# An antibody Fv against a bacterial acylphosphatase

The starting design was an antibody Fv set against an acylphosphatase from an unclassified Candidatus Margulisiibacteriota bacterium. Every structure and binding effect described here was predicted by computer, not measured. Residues are numbered sequentially along each chain.

Target: MSSVVVQKKIHVTGVVQGVGYRYFAYKNAHKFKIKGYARNMLDGSVLVVAQGEKAPVSNYISLLREGPVAASIDSVEIEDCPVEEYDRFSTY

Starting design: VH: QVQLVQSGGEVKKPGASVKVSCKASGYTFNDDEISWVRQAPGQGLEWMGWILPNSGKTKYAQKVQGRVSMTIDTHTSTANMELRSLRSDDTAVYYCAKGPHIYYRSGGPYHKDVWGQGTTVTVSS VL: DVVMTQSPLSLPVTLGQPASISCRSSQSFLYSSSSNLFSWFQQRPGQSPRRLIYKVSTRFSGVPDRFSGSGSGTDFTLKISRVEAEDVGVYYCMQRIRSIDTFGGGTKVEIK

A model of the two together, with the target as the first chain:
């Protein structure tokens, strides 16, 4: 029933770089048909842009909260953003 | 609407174990972590740990590490905390809480802190 | 280990007057990514705690605007601009650092 496409910015803080987080985000994006990207930020956080159907995006965010085994996640902040055209999920 | 309802109070002897349950209703159970906090009589709040409802991943306070187990029963939407090898200084009110350590700036569910009513555990000979 | 030190331990106030509660963390929250997960809680007599403020200064919905939080580094403050009778209780600071939550010792606010 959820056919609405949404796009979210997900800001993940903690020990989240150098721990396989972007690969975790990429791998799980495919499971939920999420487009967008994951990027290491200069302040040590990871930014994930996730576009997809509303329910799949919500479920994806729940997995991003857990992260890979080596990560220590302190906070996850989520905001809406304008829907763009993405055809894949990239890492940067 | 959103509620955490805890099991009833218990009296235990030193060396025993106690299991406190925390049943969630009125929301999607896997939205945020469940924390356990206790409060000894006349004392402040002491964090015991948290559990992620989806995976069962936990983090425990060092002072109770090795004696505590936190679990999730997804079928009943219930979080459980078991404390073993009880001592008299484990006498406290035990709270479960759901509160944001994940939060939305926009476009998501409201940020609400929810606490159970507390479960009194008394450890005495 | 993080230690959160609150002051004062007891704060008698006159109705309608301001109140201020301090909390100092033994650790800076500067680490691999910046985050300030600092909260203030209120526990009224006989009740469960409730969170008033998160992320240093953001009030939860339904929290009166007479409550404000501020601070940076290791020093944080909760202010009540005009104390009301319903504000009686114990106030706790709490900070998350590397997934570990630490509460302060509490400040008892009472009407004199």
């Amino acid at each position: 029933m959820s056919s609405v496409v949404v796009q979210k910015k997900i800001h993940v803080t903690g020990v989240v770089q150098g721990v396989g987080y972007r690969y975790f985000a990429y791998k799980n994006a495919h499971k939920f048909k999420i487009k967008g990207y994951a990027r290491n930020m200069l302040d040590g956080s990871v930014l994930v842009v996730a576009q997809g159907e509303k329910a799949p995006v919500s479920n994806y965010i729940s997995l991003l909260r857990e992260g890979p085994v080596a990560a220590s996640i302190d906070s996850v902040e989520i905001e809406d953003c304008p829907v763009e055209e993405y055809d894949r999920f990239s890492t940067y | 609407q959103v509620q955490l309802v805890q099991s009833g109070g218990e009296v235990k002897k030193p060396g025993a174990s106690v299991k406190v349950s925390c049943k969630a209703s009125g929301y999607t159970f896997n939205d945020d972590e469940i924390s356990w906090v206790r409060q000894a009589p006349g004392q402040g709040l002491e964090w015991m740990g948290w559990i992620l409802p989806n995976s069962g991943k936990t983090k425990y306070a060092q002072k109770v590490q090795g004696r505590v187990s936190m679990t999730i029963d997804t079928h009943t939407s219930t979080a459980n905390m078991e404390l073993r090898s009880l001592r008299s200084d484990d006498t406290a009110v035990y709270y479960c809480a759901k509160g944001p350590h994940i939060y939305y700036r926009s476009g998501g569910p409201y940020h609400k802190d929810v606490w159970g009513q507390g479960t009194t555990v008394t450890v005495s000979s | 280990d993080v230690v959160m030190t609150q002051s004062p331990l007891s704060l008698p106030v006159t109705l309608g007057q301001p109140a201020s509660i301090s909390c100092r963390s033994s650790q800076s929250f500067l680490y691999s990514s910046s985050s300030n997960l600092f909260s203030w809680f209120q526990q009224r007599p006989g009740q469960s705690p409730r969170r008033l403020i998160y992320k240093v200064s953001t009030r939860f919905s339904g929290v009166p605007d007479r409550f404000s939080g501020s601070g940076s580094g290791t020093d944080f403050t909760l202010k009540i601009s005009r104390v009301e009778a319903e504000d009686v209780g114990v106030y706790y600071c709490m900070q998350r650092i590397r997934s570990i939550d630490t509460f302060g010792g509490g400040t008892k606010v009472e009407i004199k």

The heavy-chain CDR-H3 loop lay along a target strand, pairing backbones with V76 and I78, while heavy-chain R105 formed salt bridges with target E77 and E79. CDR-H1 and CDR-H2 met the target helix at R65 and E66. Light-chain loops covered target G14 and S72 to S75. Each trial was built on the best design so far, the incumbent.

## The helix and the strand's flanks

Trial 1 combined heavy-chain L52Q, N54D and S55E with light-chain S99R. L52 had packed against target E66, S55 had hydrogen-bonded to it, and N54 had grazed the helix; S99 had bonded to target S72, I73 and D74. The predicted effect was strongly negative. No reliable pose emerged, possibly because two new acids repelled E66.

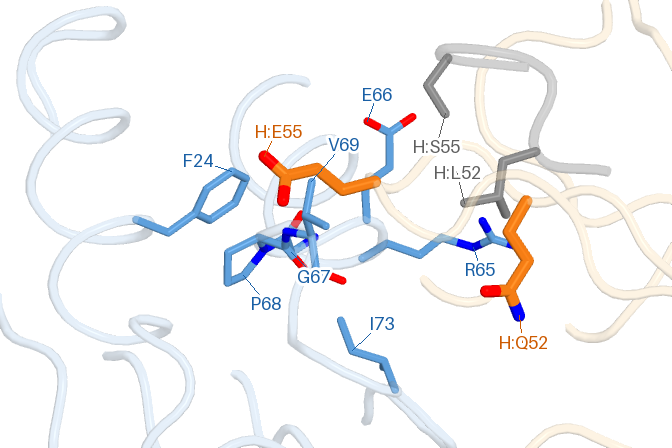
Heavy-chain S55E and L52Q laid onto the earlier pose near target R65 and E66, with old side chains gray, new ones orange and target residues blue. Only one of the repeated predictions is pictured each time, with dashes for its possible hydrogen bonds; the description keeps to bonds found in a majority of the models.

Trial 2 paired heavy-chain L52Y, at the contact with target E66, with light-chain S35I, where serine had brushed target T13 and S75. The predicted effect was negative. Y52 packed against target R65 and E66, I35 only skimmed E77, and heavy-chain S106 lost its bond to target D80. The larger ring may have fitted the helix less well.

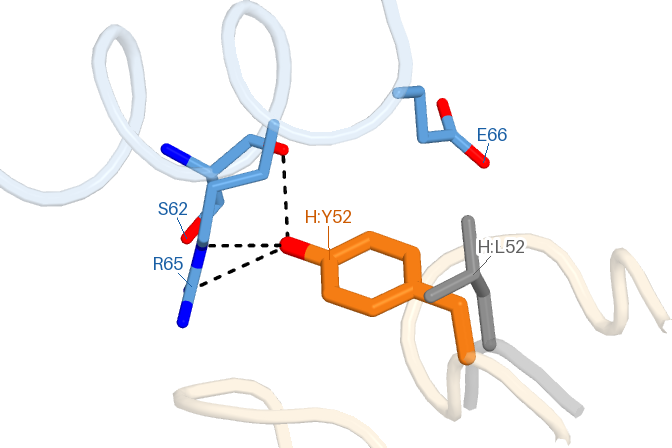
Heavy-chain L52Y beside target S62, R65 and E66.

Trial 3 made heavy-chain S55N, Y103W and S106R, plus light-chain R98K. The old residues had bonded, respectively, to target E66, V76 and I78, D80, and D74. A strongly negative effect was predicted. With no dependable pose, the cause could not be traced.

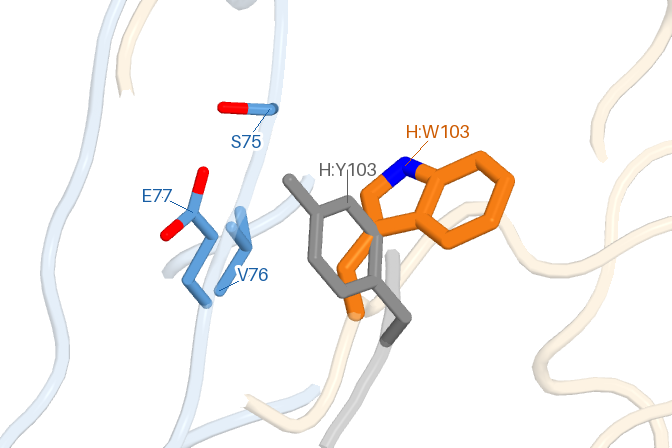
Heavy-chain Y103W with target S75, V76 and E77.

Trial 4 introduced light-chain S34G, R96Y, R98I and S99A. S34 had grazed target T13 and D43, and R96 had grazed D74, which both R98 and S99 bonded through their backbones. The predicted effect was strongly negative, and the pose was uncertain. Stripping polar side chains from around an aspartate may have contributed.

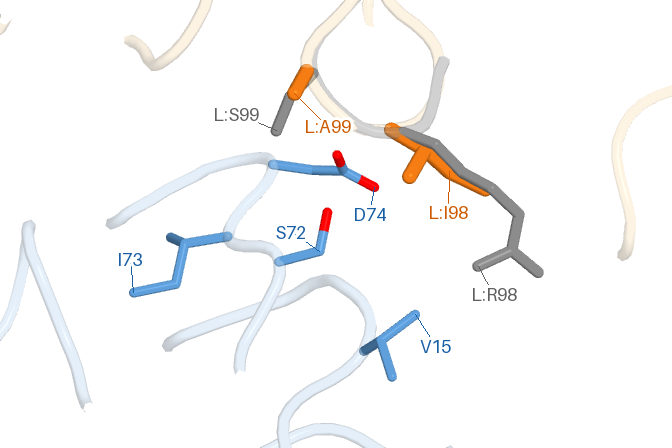
Light-chain R98I and S99A laid onto the earlier pose near target S72, I73 and D74.

## The loops around target D43

Trial 5 joined heavy-chain P53E, at a position without steady target contact, to light-chain S32G, where serine had brushed target G14 and D43. The predicted effect was positive, and both edits entered the incumbent. E53 made no steady contact and G32 only grazed D43. Heavy-chain D31 gained packing against target S62, while S106 lost its bond to D80. These contacts did not explain the gain; altered loop flexibility might.

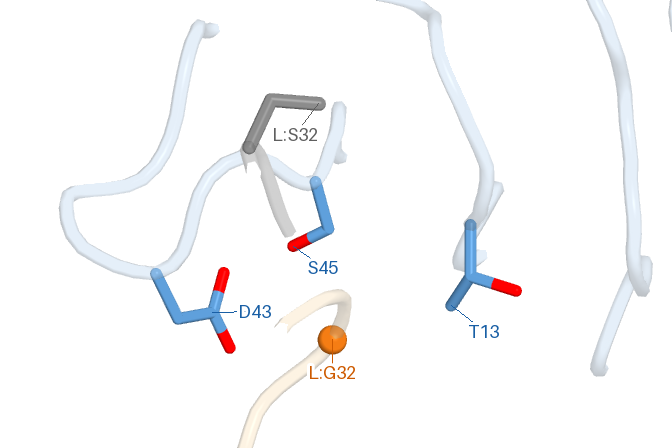
Light-chain S32G near target T13, D43 and S45, with the old binder laid onto the new pose.

Trial 6 made heavy-chain P100L and light-chain S35I, neither old residue having held a steady target contact. A positive effect was predicted, and both were kept. L100 still had no lasting contact, but I35 packed against target T13 and D43, and light-chain S34 gained a backbone pairing with D43. Despite a few contacts lost elsewhere, isoleucine plausibly helped seat this loop. It had not done so in trial 2, so context seemed to matter.

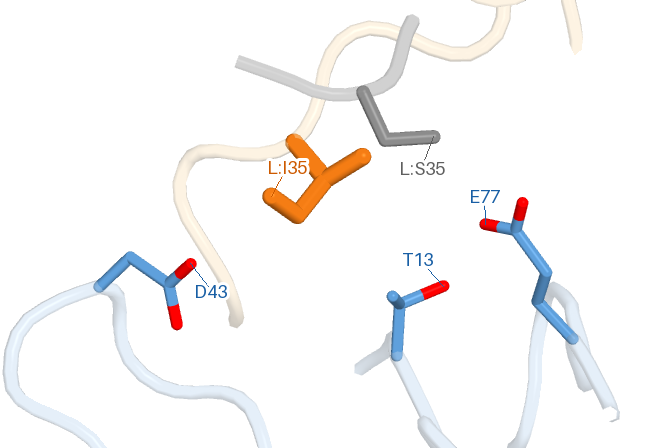
Light-chain S35I with target T13, D43 and E77.

## The helix face and the D74 patch

Trial 7 combined heavy-chain S55N and light-chain R98Y, whose old residues now only grazed target E66 and D74, respectively. The predicted effect was negative. N55 still only grazed E66, while Y98 packed against target V15 and bonded to D74 through its backbone. Heavy-chain E33 lost its salt bridge to target R65, perhaps outweighing the new packing.

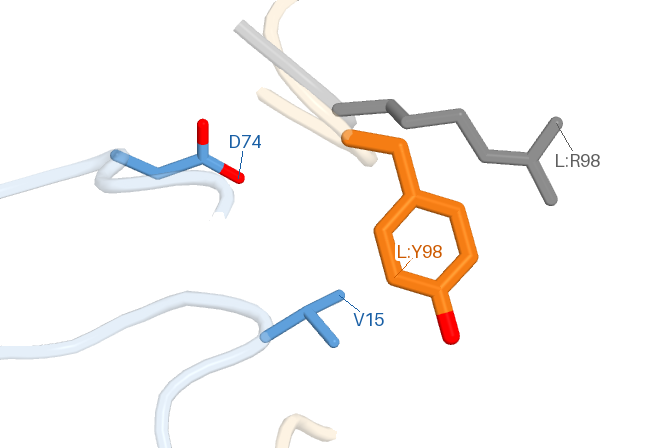
Light-chain R98Y beside target V15 and D74.

Trial 8 paired light-chain R98Y with heavy-chain L52Y, replacing a leucine that now rested against target R65. The prediction was strongly negative. Y98 again reached target V15, but Y52 moved to E66 and the pose shifted. The R65 salt bridge disappeared, as did the backbone pairing of heavy-chain H101 with target V76, suggesting that the helix and strand anchors had both loosened.

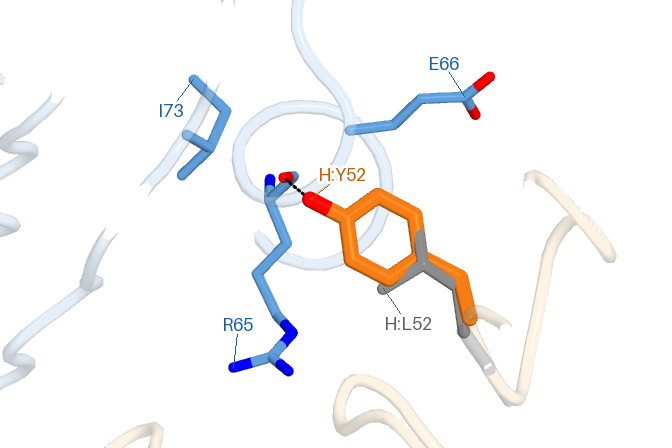
Heavy-chain L52Y near target R65, E66 and I73.

Trial 9 put heavy-chain L52Y, at the target R65 contact, together with light-chain S99G. S99 had bonded to the target I73 backbone and to D74. This gave a negative predicted effect. Y52 packed against R65 and E66, but G99 kept only a backbone bond to D74, so the missing hydroxyl was one likely cost.

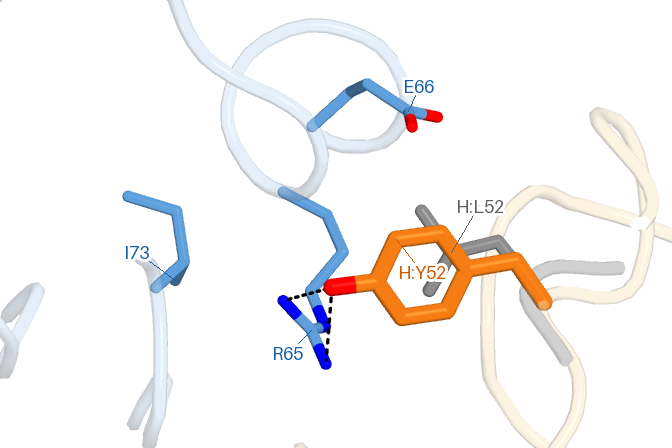
Heavy-chain L52Y with target R65, E66 and I73.

Trial 10 made heavy-chain T28N and H101L with light-chain G32Y and L37Q. T28 had no steady contact, H101 had touched target S75 and V76, G32 had grazed G14 and V15, and L37 had packed against D74 and S75. The predicted effect was negative. L101 reached target I73, Y32 met D43, and Q37 bonded to S75. New hydrogen bonds to target R65 apparently failed to offset losing its salt bridge and the backbone pairing at D43.

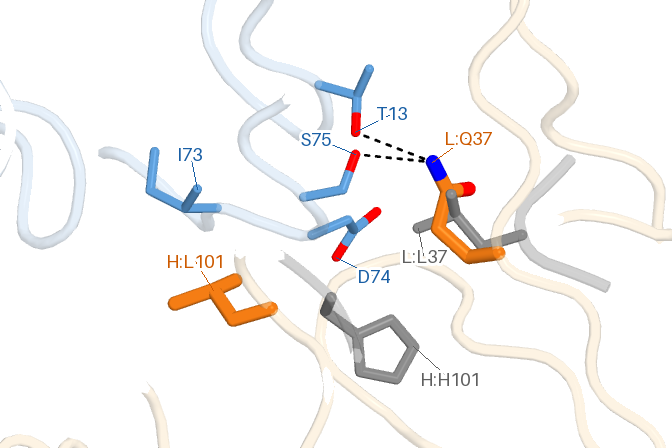
Heavy-chain H101L and light-chain L37Q near target I73, D74 and S75.

Trial 11 combined heavy-chain L52Y and S55N, where leucine had packed against target R65 and serine had grazed E66. The effect was predicted to be strongly negative. Y52 bonded to the target S62 backbone and N55 to E66, yet the R65 salt bridge vanished again. The added bonds may have been a poor trade for that charge pair.

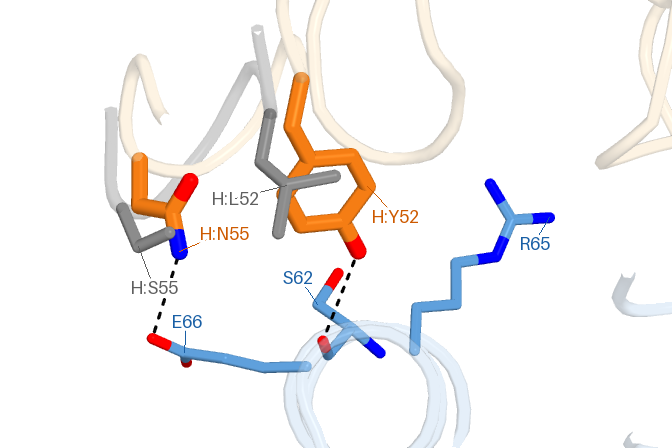
Heavy-chain L52Y and S55N beside target S62, R65 and E66.

## The light-chain loops

Trial 12 made light-chain S34G and S99A. S34 had bonded to the target D43 backbone, and S99 to target I73 and D74. The predicted effect was negative. G34 merely brushed D43, and A99 kept only its backbone bond to D74. Neighbors gained backbone bonds, but probably not enough to replace what the serines had supplied.

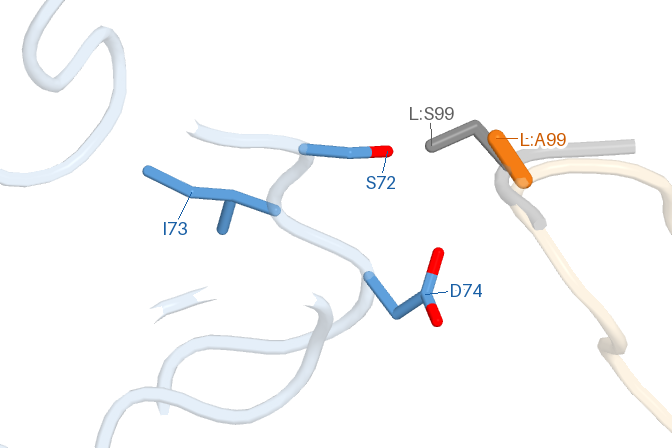
Light-chain S99A near target S72, I73 and D74.

Trial 13 paired light-chain G32Y, at the faint contact with target G14 and V15, with S34G, at the bonds to target D43. A strongly negative effect was predicted. Both new residues only skimmed D43. Moving the glycine along the loop may have disfavored the shape needed for backbone pairing.

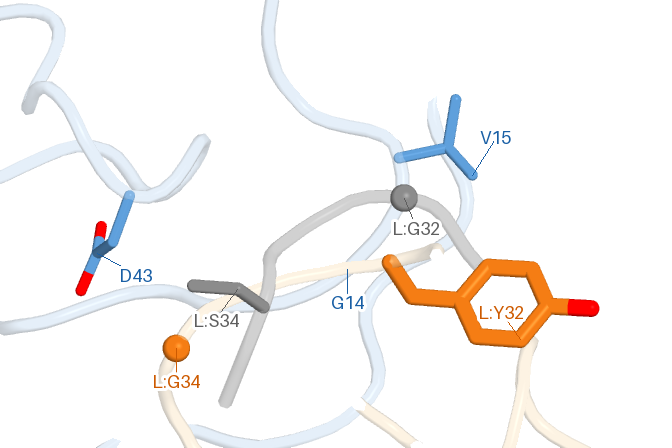
Light-chain G32Y and S34G with target G14, V15 and D43.

Trial 14 introduced light-chain Y31E and R96K. Y31 had packed against target V15; R96 had packed against target D74 and bonded to its backbone, despite lying near the like-charged R65. The predicted effect was strongly negative. E31 had no steady contact, K96 kept only the packing, and contacts with target D43 weakened. Glutamate likely suited the nonpolar valine poorly, and lysine did not reproduce arginine's bond.

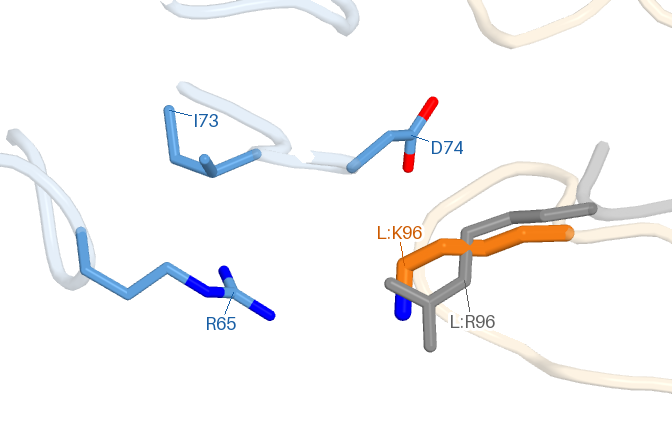
Light-chain R96K near target R65, I73 and D74.

Trial 15 made light-chain R96A and S99R, replacing two residues bonded to target D74. Again the prediction was strongly negative. A96 lost contact, and R99 packed against D74 without bonding. Placement of hydrogen-bond donors seemed to matter more here than nearby positive charge.

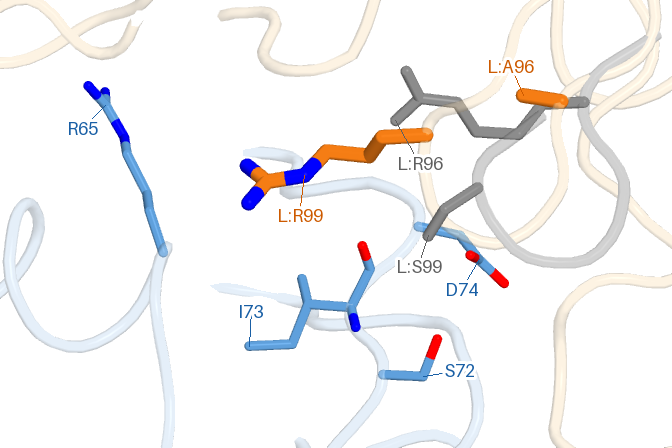
Light-chain S99R and R96A around target R65, I73 and D74.

## The strand and its neighbors

Trial 16 combined heavy-chain H101W and Y103V with light-chain S34H and R98Y. Besides their backbone pairings, H101 had packed against target S75 and Y103 against E77. S34 had bonded to target D43, and R98 had grazed D74. The predicted effect was positive, and all four joined the incumbent. W101 and V103 preserved the strand pairing, which valine's preference for extended backbones may have helped. H34 kept the D43 pairing and added packing, Y98 met target V15, and light-chain Y31 gained a bond to D74. No single edit could be credited, and R98Y had also appeared in two losing variants.

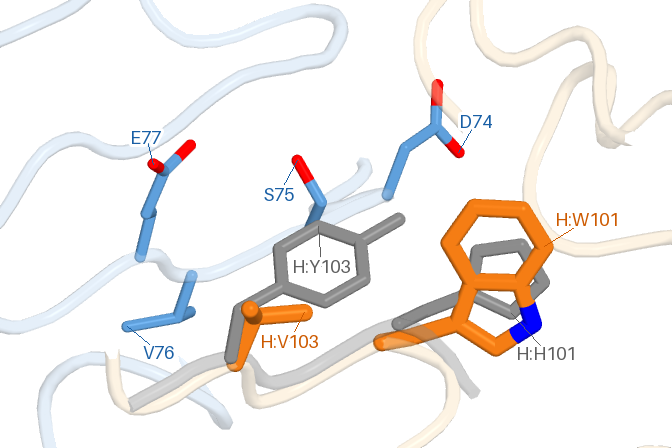
Heavy-chain Y103V and H101W along target D74 to E77.

Trial 17 made heavy-chain D31S and light-chain L37Y. D31 had brushed target S58 and S62, and L37 had packed against D74 and S75. The predicted effect was strongly negative. Both replacements kept those contacts, but the R65 salt bridge and the light-chain S99 side-chain bond to D74 were lost. Tyrosine's bulk may have nudged the interface out of register.

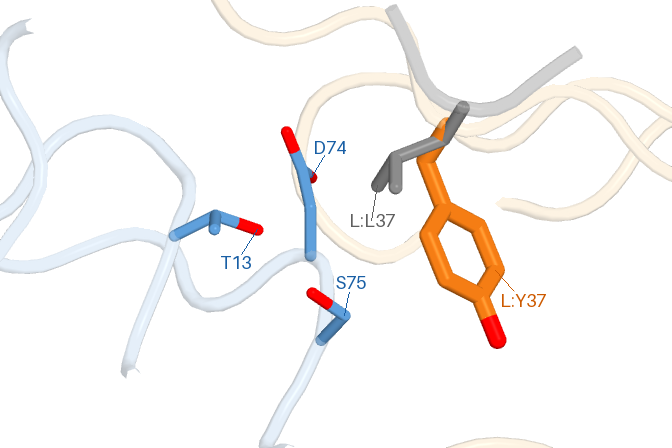
Light-chain L37Y beside target T13, D74 and S75.

## What the target wants

The best design came from trial 16, with a confidently modelled interface and a strongly positive predicted effect relative to the start. It carried heavy-chain P53E, P100L, H101W and Y103V, and light-chain S32G, S34H, S35I and R98Y.

Final design: VH: QVQLVQSGGEVKKPGASVKVSCKASGYTFNDDEISWVRQAPGQGLEWMGWILENSGKTKYAQKVQGRVSMTIDTHTSTANMELRSLRSDDTAVYYCAKGLWIVYRSGGPYHKDVWGQGTTVTVSS VL: DVVMTQSPLSLPVTLGQPASISCRSSQSFLYGSHINLFSWFQQRPGQSPRRLIYKVSTRFSGVPDRFSGSGSGTDFTLKISRVEAEDVGVYYCMQRIYSIDTFGGGTKVEIK

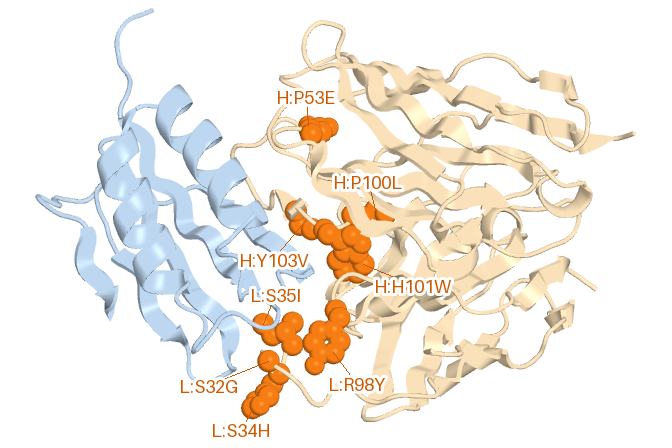
The final complex, with the target pale blue, the binder pale orange and side chains differing from the start as orange spheres.

The predictions favored a CDR-H3 backbone paired with target V76 and I78, with room for different side chains at heavy-chain 101 and 103. They favored complementary charges on either side: heavy-chain R105 and light-chain K55 at target E77, and heavy-chain E33 at target R65, next to a compact nonpolar L52.

Around target D74, the favored arrangement was light-chain R96 and S99 for hydrogen bonds and L37 for packing. Target V15 suited aromatic rings at light-chain 31 and 98. Target T13 and D43 suited light-chain I35, with serine or histidine at 34 maintaining the backbone pairing.

Although every edit was tested in combination, the predictions argued against tyrosine at heavy-chain 52, larger side chains at heavy-chain 55, glycine at light-chain 34, and replacing light-chain L37, R96 or S99. New contacts were generally disfavored when they came at the expense of the target's R65 salt bridge or its bonds at D43 and D74.